# A nanobody on the helical face of ribosomal protein bS20

The binder covers a largely helical surface of small ribosomal subunit protein bS20 from a Planctomycetota bacterium. Lysines and an arginine give this surface positive charge, and nonpolar side chains lie among its polar ones.

Target sequence: MANSLQAKKRIRQNEKSRLRNKGAKSEIKTLTKKFHSMVESQDKAGAESAFQELSSCLDKAAKNNLYHRNNIARQKSTIAGLLAGLNG

The binder is a 118-residue nanobody (VHH), which starts from this sequence: QVQLVESGGGLVRPGGSLRLSCAASGSISSFDYMGWYRQAPGKQRELVARITSFGITLYADSVKGRFTISRDNAKNAVYLQMNSLKPEDTAVYYCNAEEWDDGYDEYWGQGTQVTVSS

Co-folded model of the target and the binder:
Amino acid sequence: MANSLQAKKRIRQNEKSRLRNKGAKSEIKTLTKKFHSMVESQDKAGAESAFQELSSCLDKAAKNNLYHRNNIARQKSTIAGLLAGLNG
Amino acid sequence: QVQLVESGGGLVRPGGSLRLSCAASGSISSFDYMGWYRQAPGKQRELVARITSFGITLYADSVKGRFTISRDNAKNAVYLQMNSLKPEDTAVYYCNAEEWDDGYDEYWGQGTQVTVSS
Repeated sequence: MANSLQAKKRIRQNEKSRLRNKGAKSEIKTLTKKFHSMVESQDKAGAESAFQELSSCLDKAAKNNLYHRNNIARQKSTIAGLLAGLNG
Repeated sequence: QVQLVESGGGLVRPGGSLRLSCAASGSISSFDYMGWYRQAPGKQRELVARITSFGITLYADSVKGRFTISRDNAKNAVYLQMNSLKPEDTAVYYCNAEEWDDGYDEYWGQGTQVTVSS
């Protein structure tokens, strides 16, 4: 009986964490597409805004170990280079 | 599971040209990035070129103006045209693909050797 209450609490906490992680992954997916689209269309202001949002999400993902830091670093390097090419 | 296979490497004299191909075993249309990396003996793997799903390209400074990346979604392939080759371009060249969907997927080919020597 006592273990079922602890199990129910643990299930609830795991579900909360799972939804939070799913939301973060979905946001990174969406912002990646948004950033690429704005760079493709030569929208400098939009690309800079999307870059800041995406970088922030990537930094949070790295801090929370949602993705390997090397993969995050590669993505950040790529989006920085794409933005620099647009401004230069 | 998508597999990437590189081809087109070889031995070439300085100033020469090579065209690398990367064939994917499945559709590449969903990949956010495809590209080429290279690794010379005793050195770290480094970016050569990347191309987005929208066709936007990024090059390492050391290859700008000499190399051109392109992709053909219908053939599920990515290409690297390498012109004005230098001995410093000698390396194993790896095809790479990344997808930032509801997770992260990363694919690498096994590499093709490019040697620039007189």

Residues are numbered sequentially along each chain, without an antibody numbering scheme. All structures and effects on binding described here come from computation rather than experiment. Each design makes one mutation in the binder and is compared with the baseline, the best design up to that point.

## The CDR2 and CDR3 loops

What happens when F54L replaces an aromatic ring in CDR2 with leucine? Predicted affinity increases. F54 lies against the target's H36, S37 and E40, and leucine keeps the contacts with H36 and E40. Elsewhere, the binder's W100 gains a hydrogen bond to the target's Q75. A smaller nonpolar side chain may fit this helix surface more comfortably than a rigid ring. F54L joins the baseline.

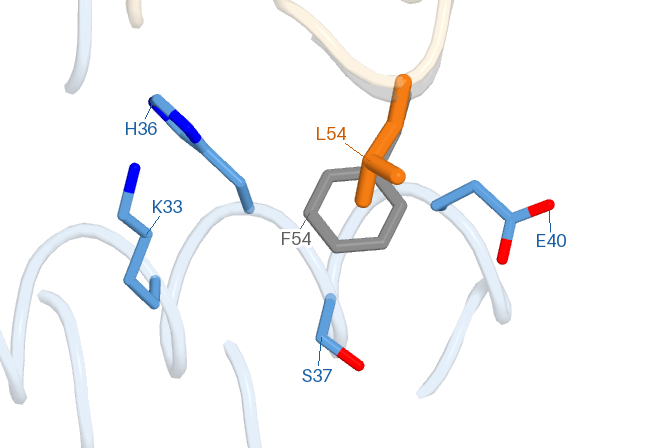
F54L beside the target's K33, H36, S37 and E40, with the old side chain in gray, the new one in orange and target residues in blue. Here and below, any dashes link polar atoms that lie close in one sampled model; the description keeps to bonds found in a majority of the models.

How does D101N, which removes a negative charge from CDR3, fare? Predicted affinity is essentially unchanged. D101 rests against the target's K29 and forms a salt bridge with it, whereas asparagine only grazes K29 and Y67. The binder's W100 also loses its hydrogen bond to Q75. This salt bridge seems to contribute little overall, perhaps because water competes well for both charges. The baseline keeps D101.

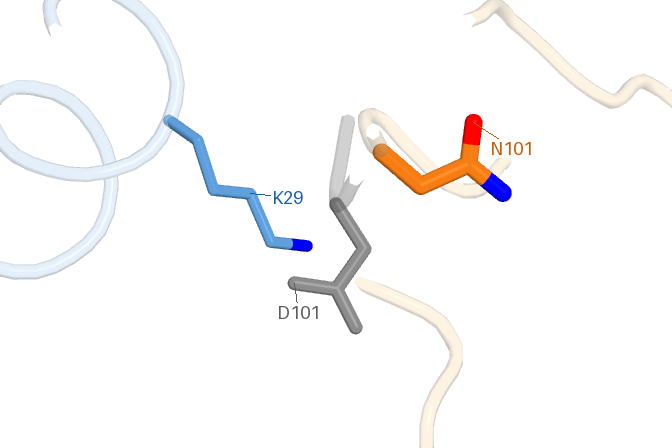
D101N next to the target's K29.

What comes of trimming one carbon from a CDR2 side chain with I56V? The mutation increases predicted affinity. Isoleucine touches the target's V39, E40 and L82, and valine reaches just the first two. Meanwhile, the binder's T52 regains contact with L82, and its L54 meets S37. The shorter side chain may let the loop settle more closely while still offering V39 a nonpolar partner. I56V is carried forward alongside F54L.

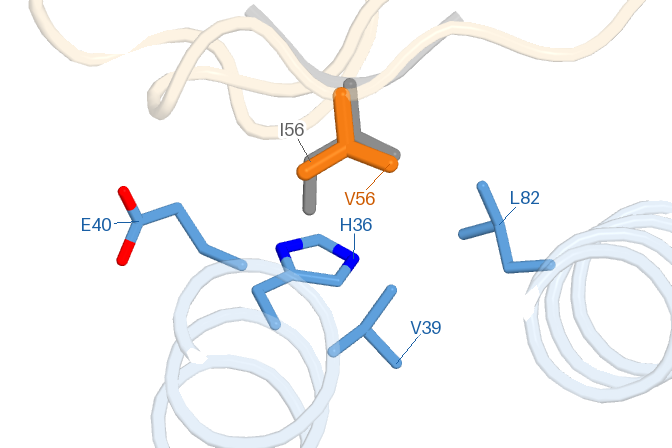
I56V among the target's H36, V39, E40 and L82.

What does a tyrosine introduced into CDR3 by D102Y do? It decreases predicted affinity. D102 makes only glancing contact with the target's K25, S26 and K29, while tyrosine lies against K29 and hydrogen-bonds to it. Those added contacts do not explain the result. One possibility is that a negative charge near two lysines helps even without a direct salt bridge. D102 stays.

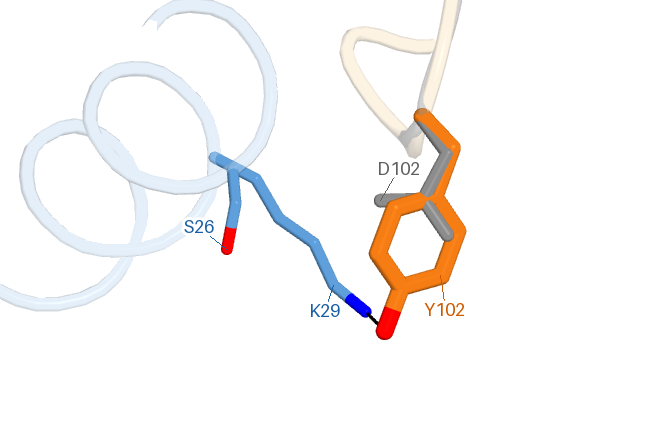
D102Y near the target's S26 and K29.

How does the interface respond to Y104L, further along CDR3? Predicted affinity increases. Tyrosine contacts the target's Y67 and N71 and hydrogen-bonds to R74. Leucine keeps the first two contacts and gives up the bond. Other binder residues move in: Y37 of the framework and R50 of CDR2 now lie against R74, and E106 hydrogen-bonds to N71. Removing the ring plausibly makes room for this arrangement. The baseline becomes F54L+I56V+Y104L.

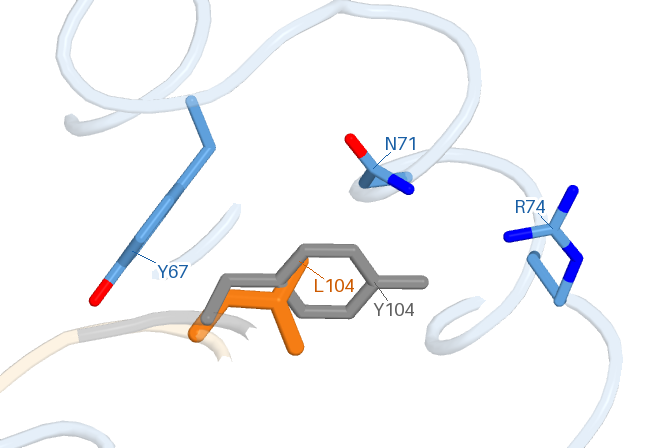
Y104L with the target's Y67, N71 and R74.

## Around the target's H36

What is the effect of taking the hydroxyl off a CDR1 tyrosine with Y33F? Predicted affinity decreases sharply. Y33 sits against the target's H36, Q75 and T78 and hydrogen-bonds to H36 and Q75, linking two helical stretches. The phenylalanine design yields no reliable binding arrangement, so its contacts cannot be described. Since the ring is retained, the hydroxyl and its hydrogen bonds are the likely missing ingredient. The mutation is dropped.

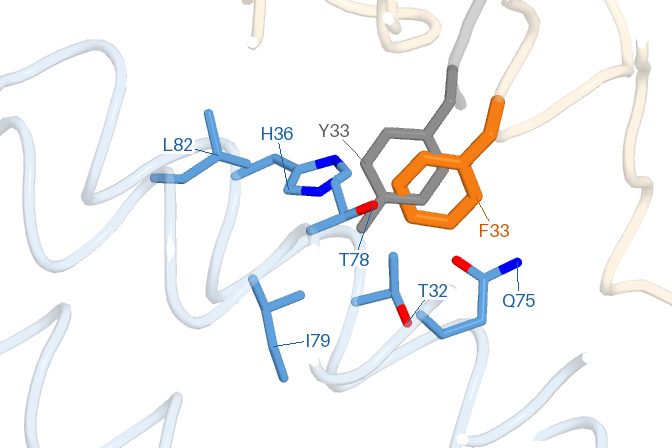
Y33F among the target's T32, H36, Q75, T78, I79 and L82.

And what of D32N, which neutralizes the neighboring aspartate? There is a large decrease in predicted affinity. D32 touches the target's T32 and forms a salt bridge with K33, while asparagine merely brushes T32, H36 and Q75. The binder's Y33 also loses its hydrogen bond to Q75, though E98 gains one. Unlike the charge at binder position 101, this one appears to help hold the interface in register. D32 is retained.

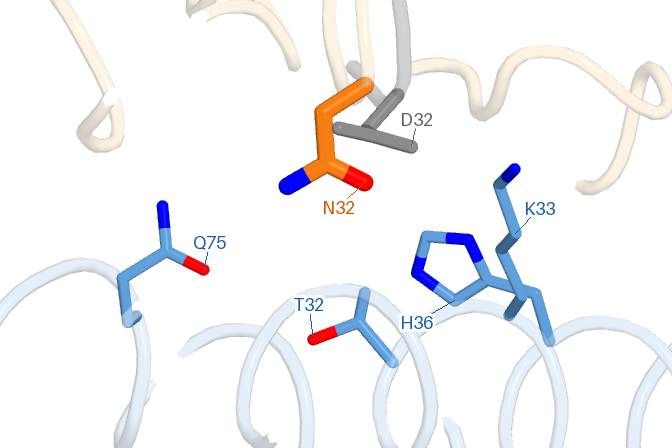
D32N near the target's T32, K33, H36 and Q75.

What follows when L54S puts a small polar residue in CDR2? Predicted affinity decreases greatly. In the baseline, L54 covers the target's H36, S37 and E40, but serine scarcely reaches E40. The binder's W100 slips away from the target's I28, although it gains a hydrogen bond to Q75. Leucine's advantage over phenylalanine therefore seems to depend on keeping enough nonpolar bulk to cover the helix. L54 remains.

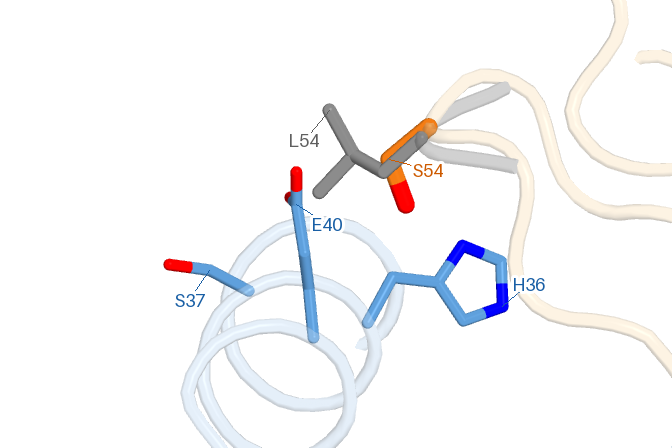
L54S facing the target's H36, S37 and E40.

How does D32E, which keeps the charge on a longer side chain, compare? Predicted affinity decreases steeply. Glutamate still touches the target's T32, but it contacts and hydrogen-bonds to H36, and the salt bridge with K33 is gone. The binder's R50 and V56 also lose their contacts with the target's R74 and V39. Both substitutions at position 32 break the same salt bridge, suggesting that it needs aspartate's length as well as its charge. The baseline is unchanged.

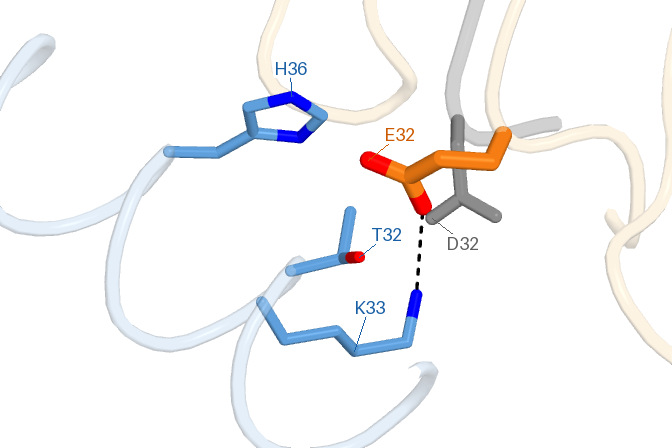
D32E beside the target's T32, K33 and H36.

## From the Y67 patch across to T78

What does threonine do in place of leucine in L104T? The design shows a decrease in predicted affinity. Both side chains contact the target's Y67 and N71, so the local partners alone do not account for the difference. Threonine is shorter and more polar and probably buries less nonpolar surface. The framework residue W108 also loses contact with the target's R74. L104 is kept.

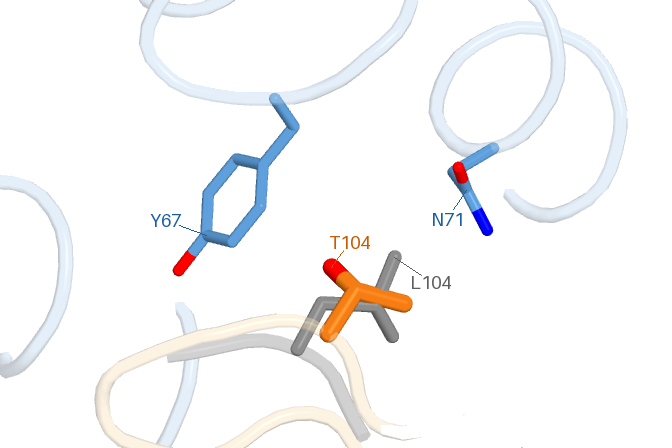
L104T against the target's Y67 and N71.

What happens when W100L exchanges the CDR3 tryptophan for leucine? A large decrease in predicted affinity follows. W100 nestles among the target's I28, L58, Y67, N71, I72 and Q75. Leucine holds none of these contacts and touches T32 instead, and the binder's Y33 loses its hydrogen bond to Q75. This partly hydrophobic pocket appears to need a broad ring system that leucine cannot imitate. W100 stays in the baseline.

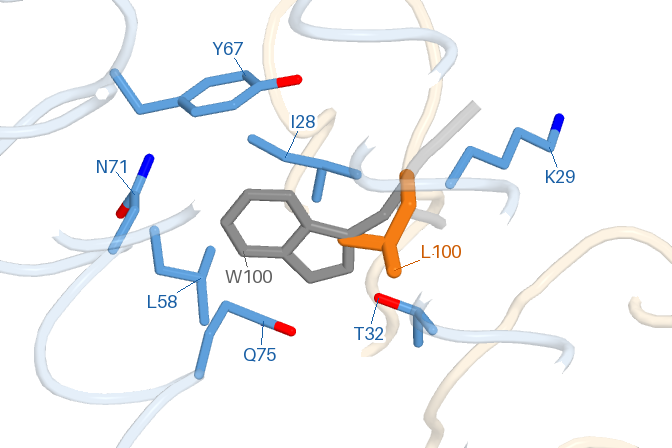
W100L amid the target's I28, K29, T32, L58, Y67, N71 and Q75.

What is the result of placing proline in CDR1 with Y33P? Predicted affinity decreases drastically, and the model finds no dependable placement for the binder. Proline has neither the aromatic ring that lies against the target's H36, Q75 and T78 nor the hydroxyl for hydrogen bonding. It may also distort the loop, but Y33F suggests that losing the hydroxyl is already enough to explain a large effect. Y33 is retained.

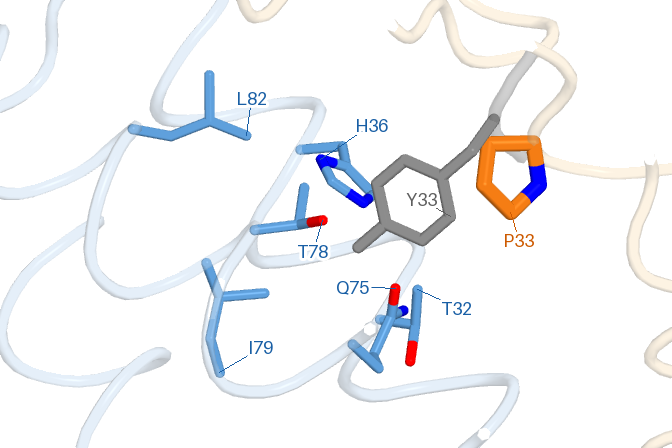
Y33P with the target's T32, H36, Q75, T78, I79 and L82.

What does adding an acidic side chain to CDR3 through G103D do? Predicted affinity stays about level. Glycine lies at the fringe of the target's K25 and Y67, and aspartate only skims K25. The backbones of the binder's D101 and D102 gain hydrogen bonds to Y67 and K25 respectively, while its W108 loses contact with R74. These shifts may offset one another, and the new charge forms no salt bridge. The baseline keeps G103.

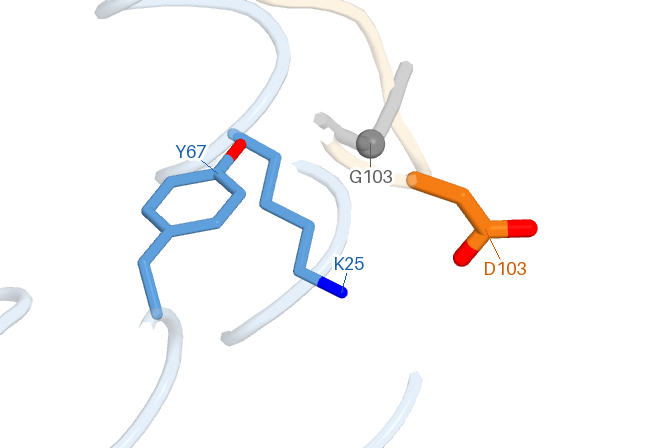
G103D near the target's K25 and Y67.

How does L58T, in the binder's CDR2, turn out? It brings a steep decrease in predicted affinity. The binder's L58 lies over the target's T78 and G81, where glycine's lack of a side chain allows a close approach to the helix. No trustworthy complex emerges with threonine, so any explanation is tentative. A shorter, polar, beta-branched residue may be unable to cover this flat spot. Leucine stays.

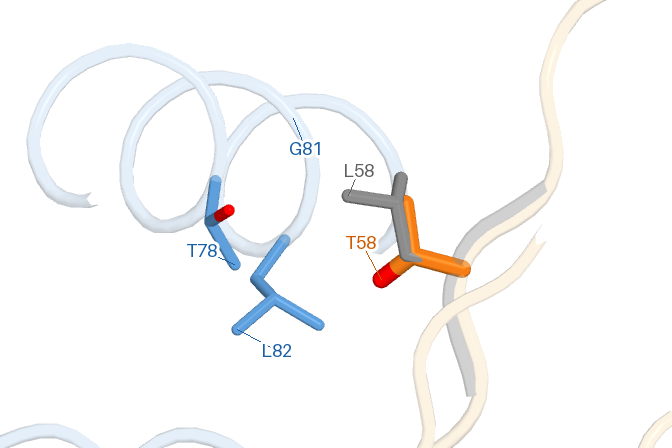
L58T, with the variant overlaid on the baseline's pose, beside the target's T78, G81 and L82.

## The target's R74 and the flanks of the interface

What happens when E106Q turns a CDR3 acid into an amide? Predicted affinity decreases by a wide margin. E106 forms a salt bridge with the target's R74 and a hydrogen bond to N71, whereas glutamine retains only a faint contact with R74. The binder's Y37 loses contact with R74 too, and the distant salt bridge between its D32 and the target's K33 breaks. The charge at position 106 probably helps orient the whole binder. E106 is kept.

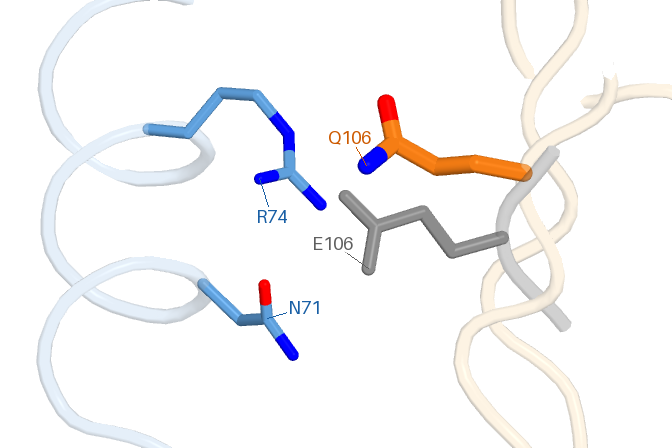
E106Q next to the target's N71 and R74.

What is the effect of a larger, nonpolar side chain introduced into CDR2 by T57L? Predicted affinity hardly moves. Threonine and leucine alike have only marginal contact with the target's L82. The binder's V56 picks up a contact with L82, and its D32 one with H36, to no evident benefit. Position 57 seems to face mostly away from the target, unlike its two neighbors. T57 remains in the baseline.

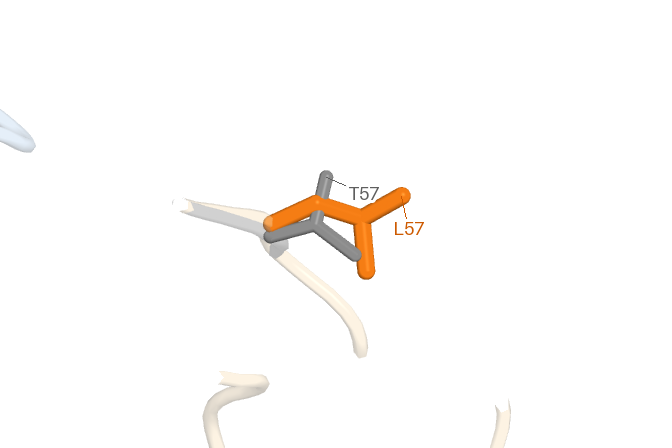
T57L, with no target residue near enough to be drawn.

What does removing a side chain altogether with L54G do? Predicted affinity decreases sharply. Leucine's coverage of the target's H36, S37 and E40 shrinks to a slight touch on E40. The binder's Y33 loses both its packing and its hydrogen bond with Q75, while E98 and W100 find new contacts. As with serine, the loss of nonpolar bulk seems to unsettle the wider interface, and glycine may also loosen the loop. The mutation is not kept.

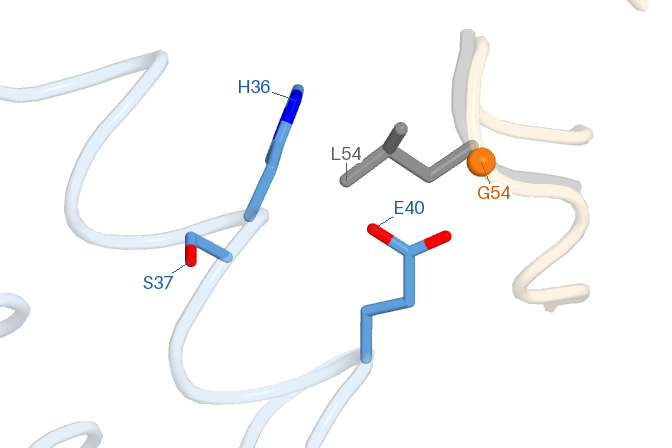
L54G opposite the target's H36, S37 and E40.

How does L104N, a polar residue of roughly leucine's size, fare? This design decreases predicted affinity. Leucine rests on the target's Y67 and N71, while asparagine only grazes Y67, and the binder's R50 loses contact with R74. New backbone hydrogen bonds from the binder's D101 and D102 to Y67 and K25 do not make up the difference. Together with the tyrosine and threonine designs, this suggests a preference for a medium-sized nonpolar side chain. L104 stays.

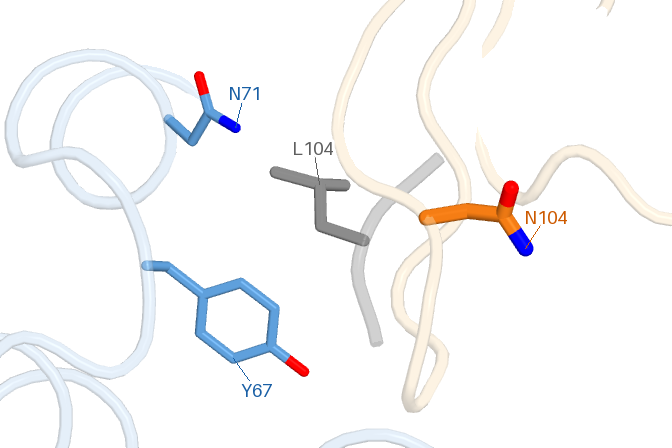
L104N beside the target's Y67 and N71.

## The whole interface

The best design is F54L+I56V+Y104L, with a large increase in predicted affinity over the start and a confidently modelled interface. Its sequence is: QVQLVESGGGLVRPGGSLRLSCAASGSISSFDYMGWYRQAPGKQRELVARITSLGVTLYADSVKGRFTISRDNAKNAVYLQMNSLKPEDTAVYYCNAEEWDDGLDEYWGQGTQVTVSS

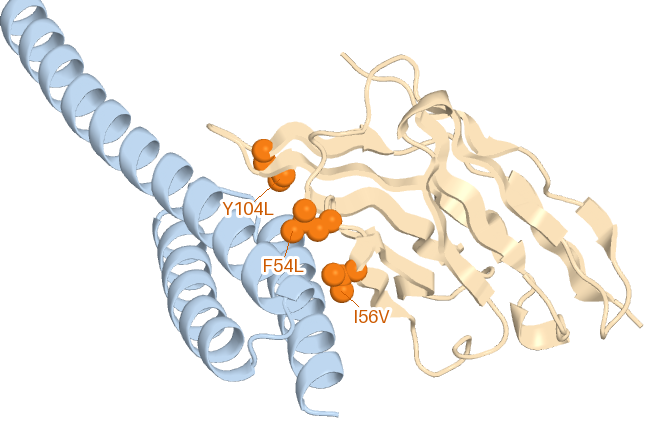
The whole final complex, with the target in pale blue, the binder in pale orange and the side chains that differ from the start as orange spheres.

The predictions favor two aromatic anchors on the binder. Tryptophan at 100 fills the pocket around the target's I28, L58, Y67 and I72, and tyrosine at 33, with its hydroxyl intact, bridges H36 and Q75. They also favor two well-placed acids: aspartate at 32 for the target's K33, and glutamate at 106 for R74 and N71. The binder's R50 and E98 contact T78 and R74 respectively, but neither is tested by mutation.

Around these anchors, the target is predicted to prefer compact nonpolar side chains: leucine at 54 over H36 and E40, valine at 56 against V39, leucine at 58 over T78 and G81, and leucine at 104 against Y67 and N71. Binder positions 57, 101 and 103 tolerate the one substitution tried at each, while aspartate is preferred to tyrosine at 102.

The predictions argue against replacing either aromatic anchor, neutralizing D32 or E106, lengthening D32, or swapping the three interface leucines for small or polar residues. An extra hydrogen bond at the edge does not by itself raise predicted affinity, and the close fit of these central side chains appears to matter more.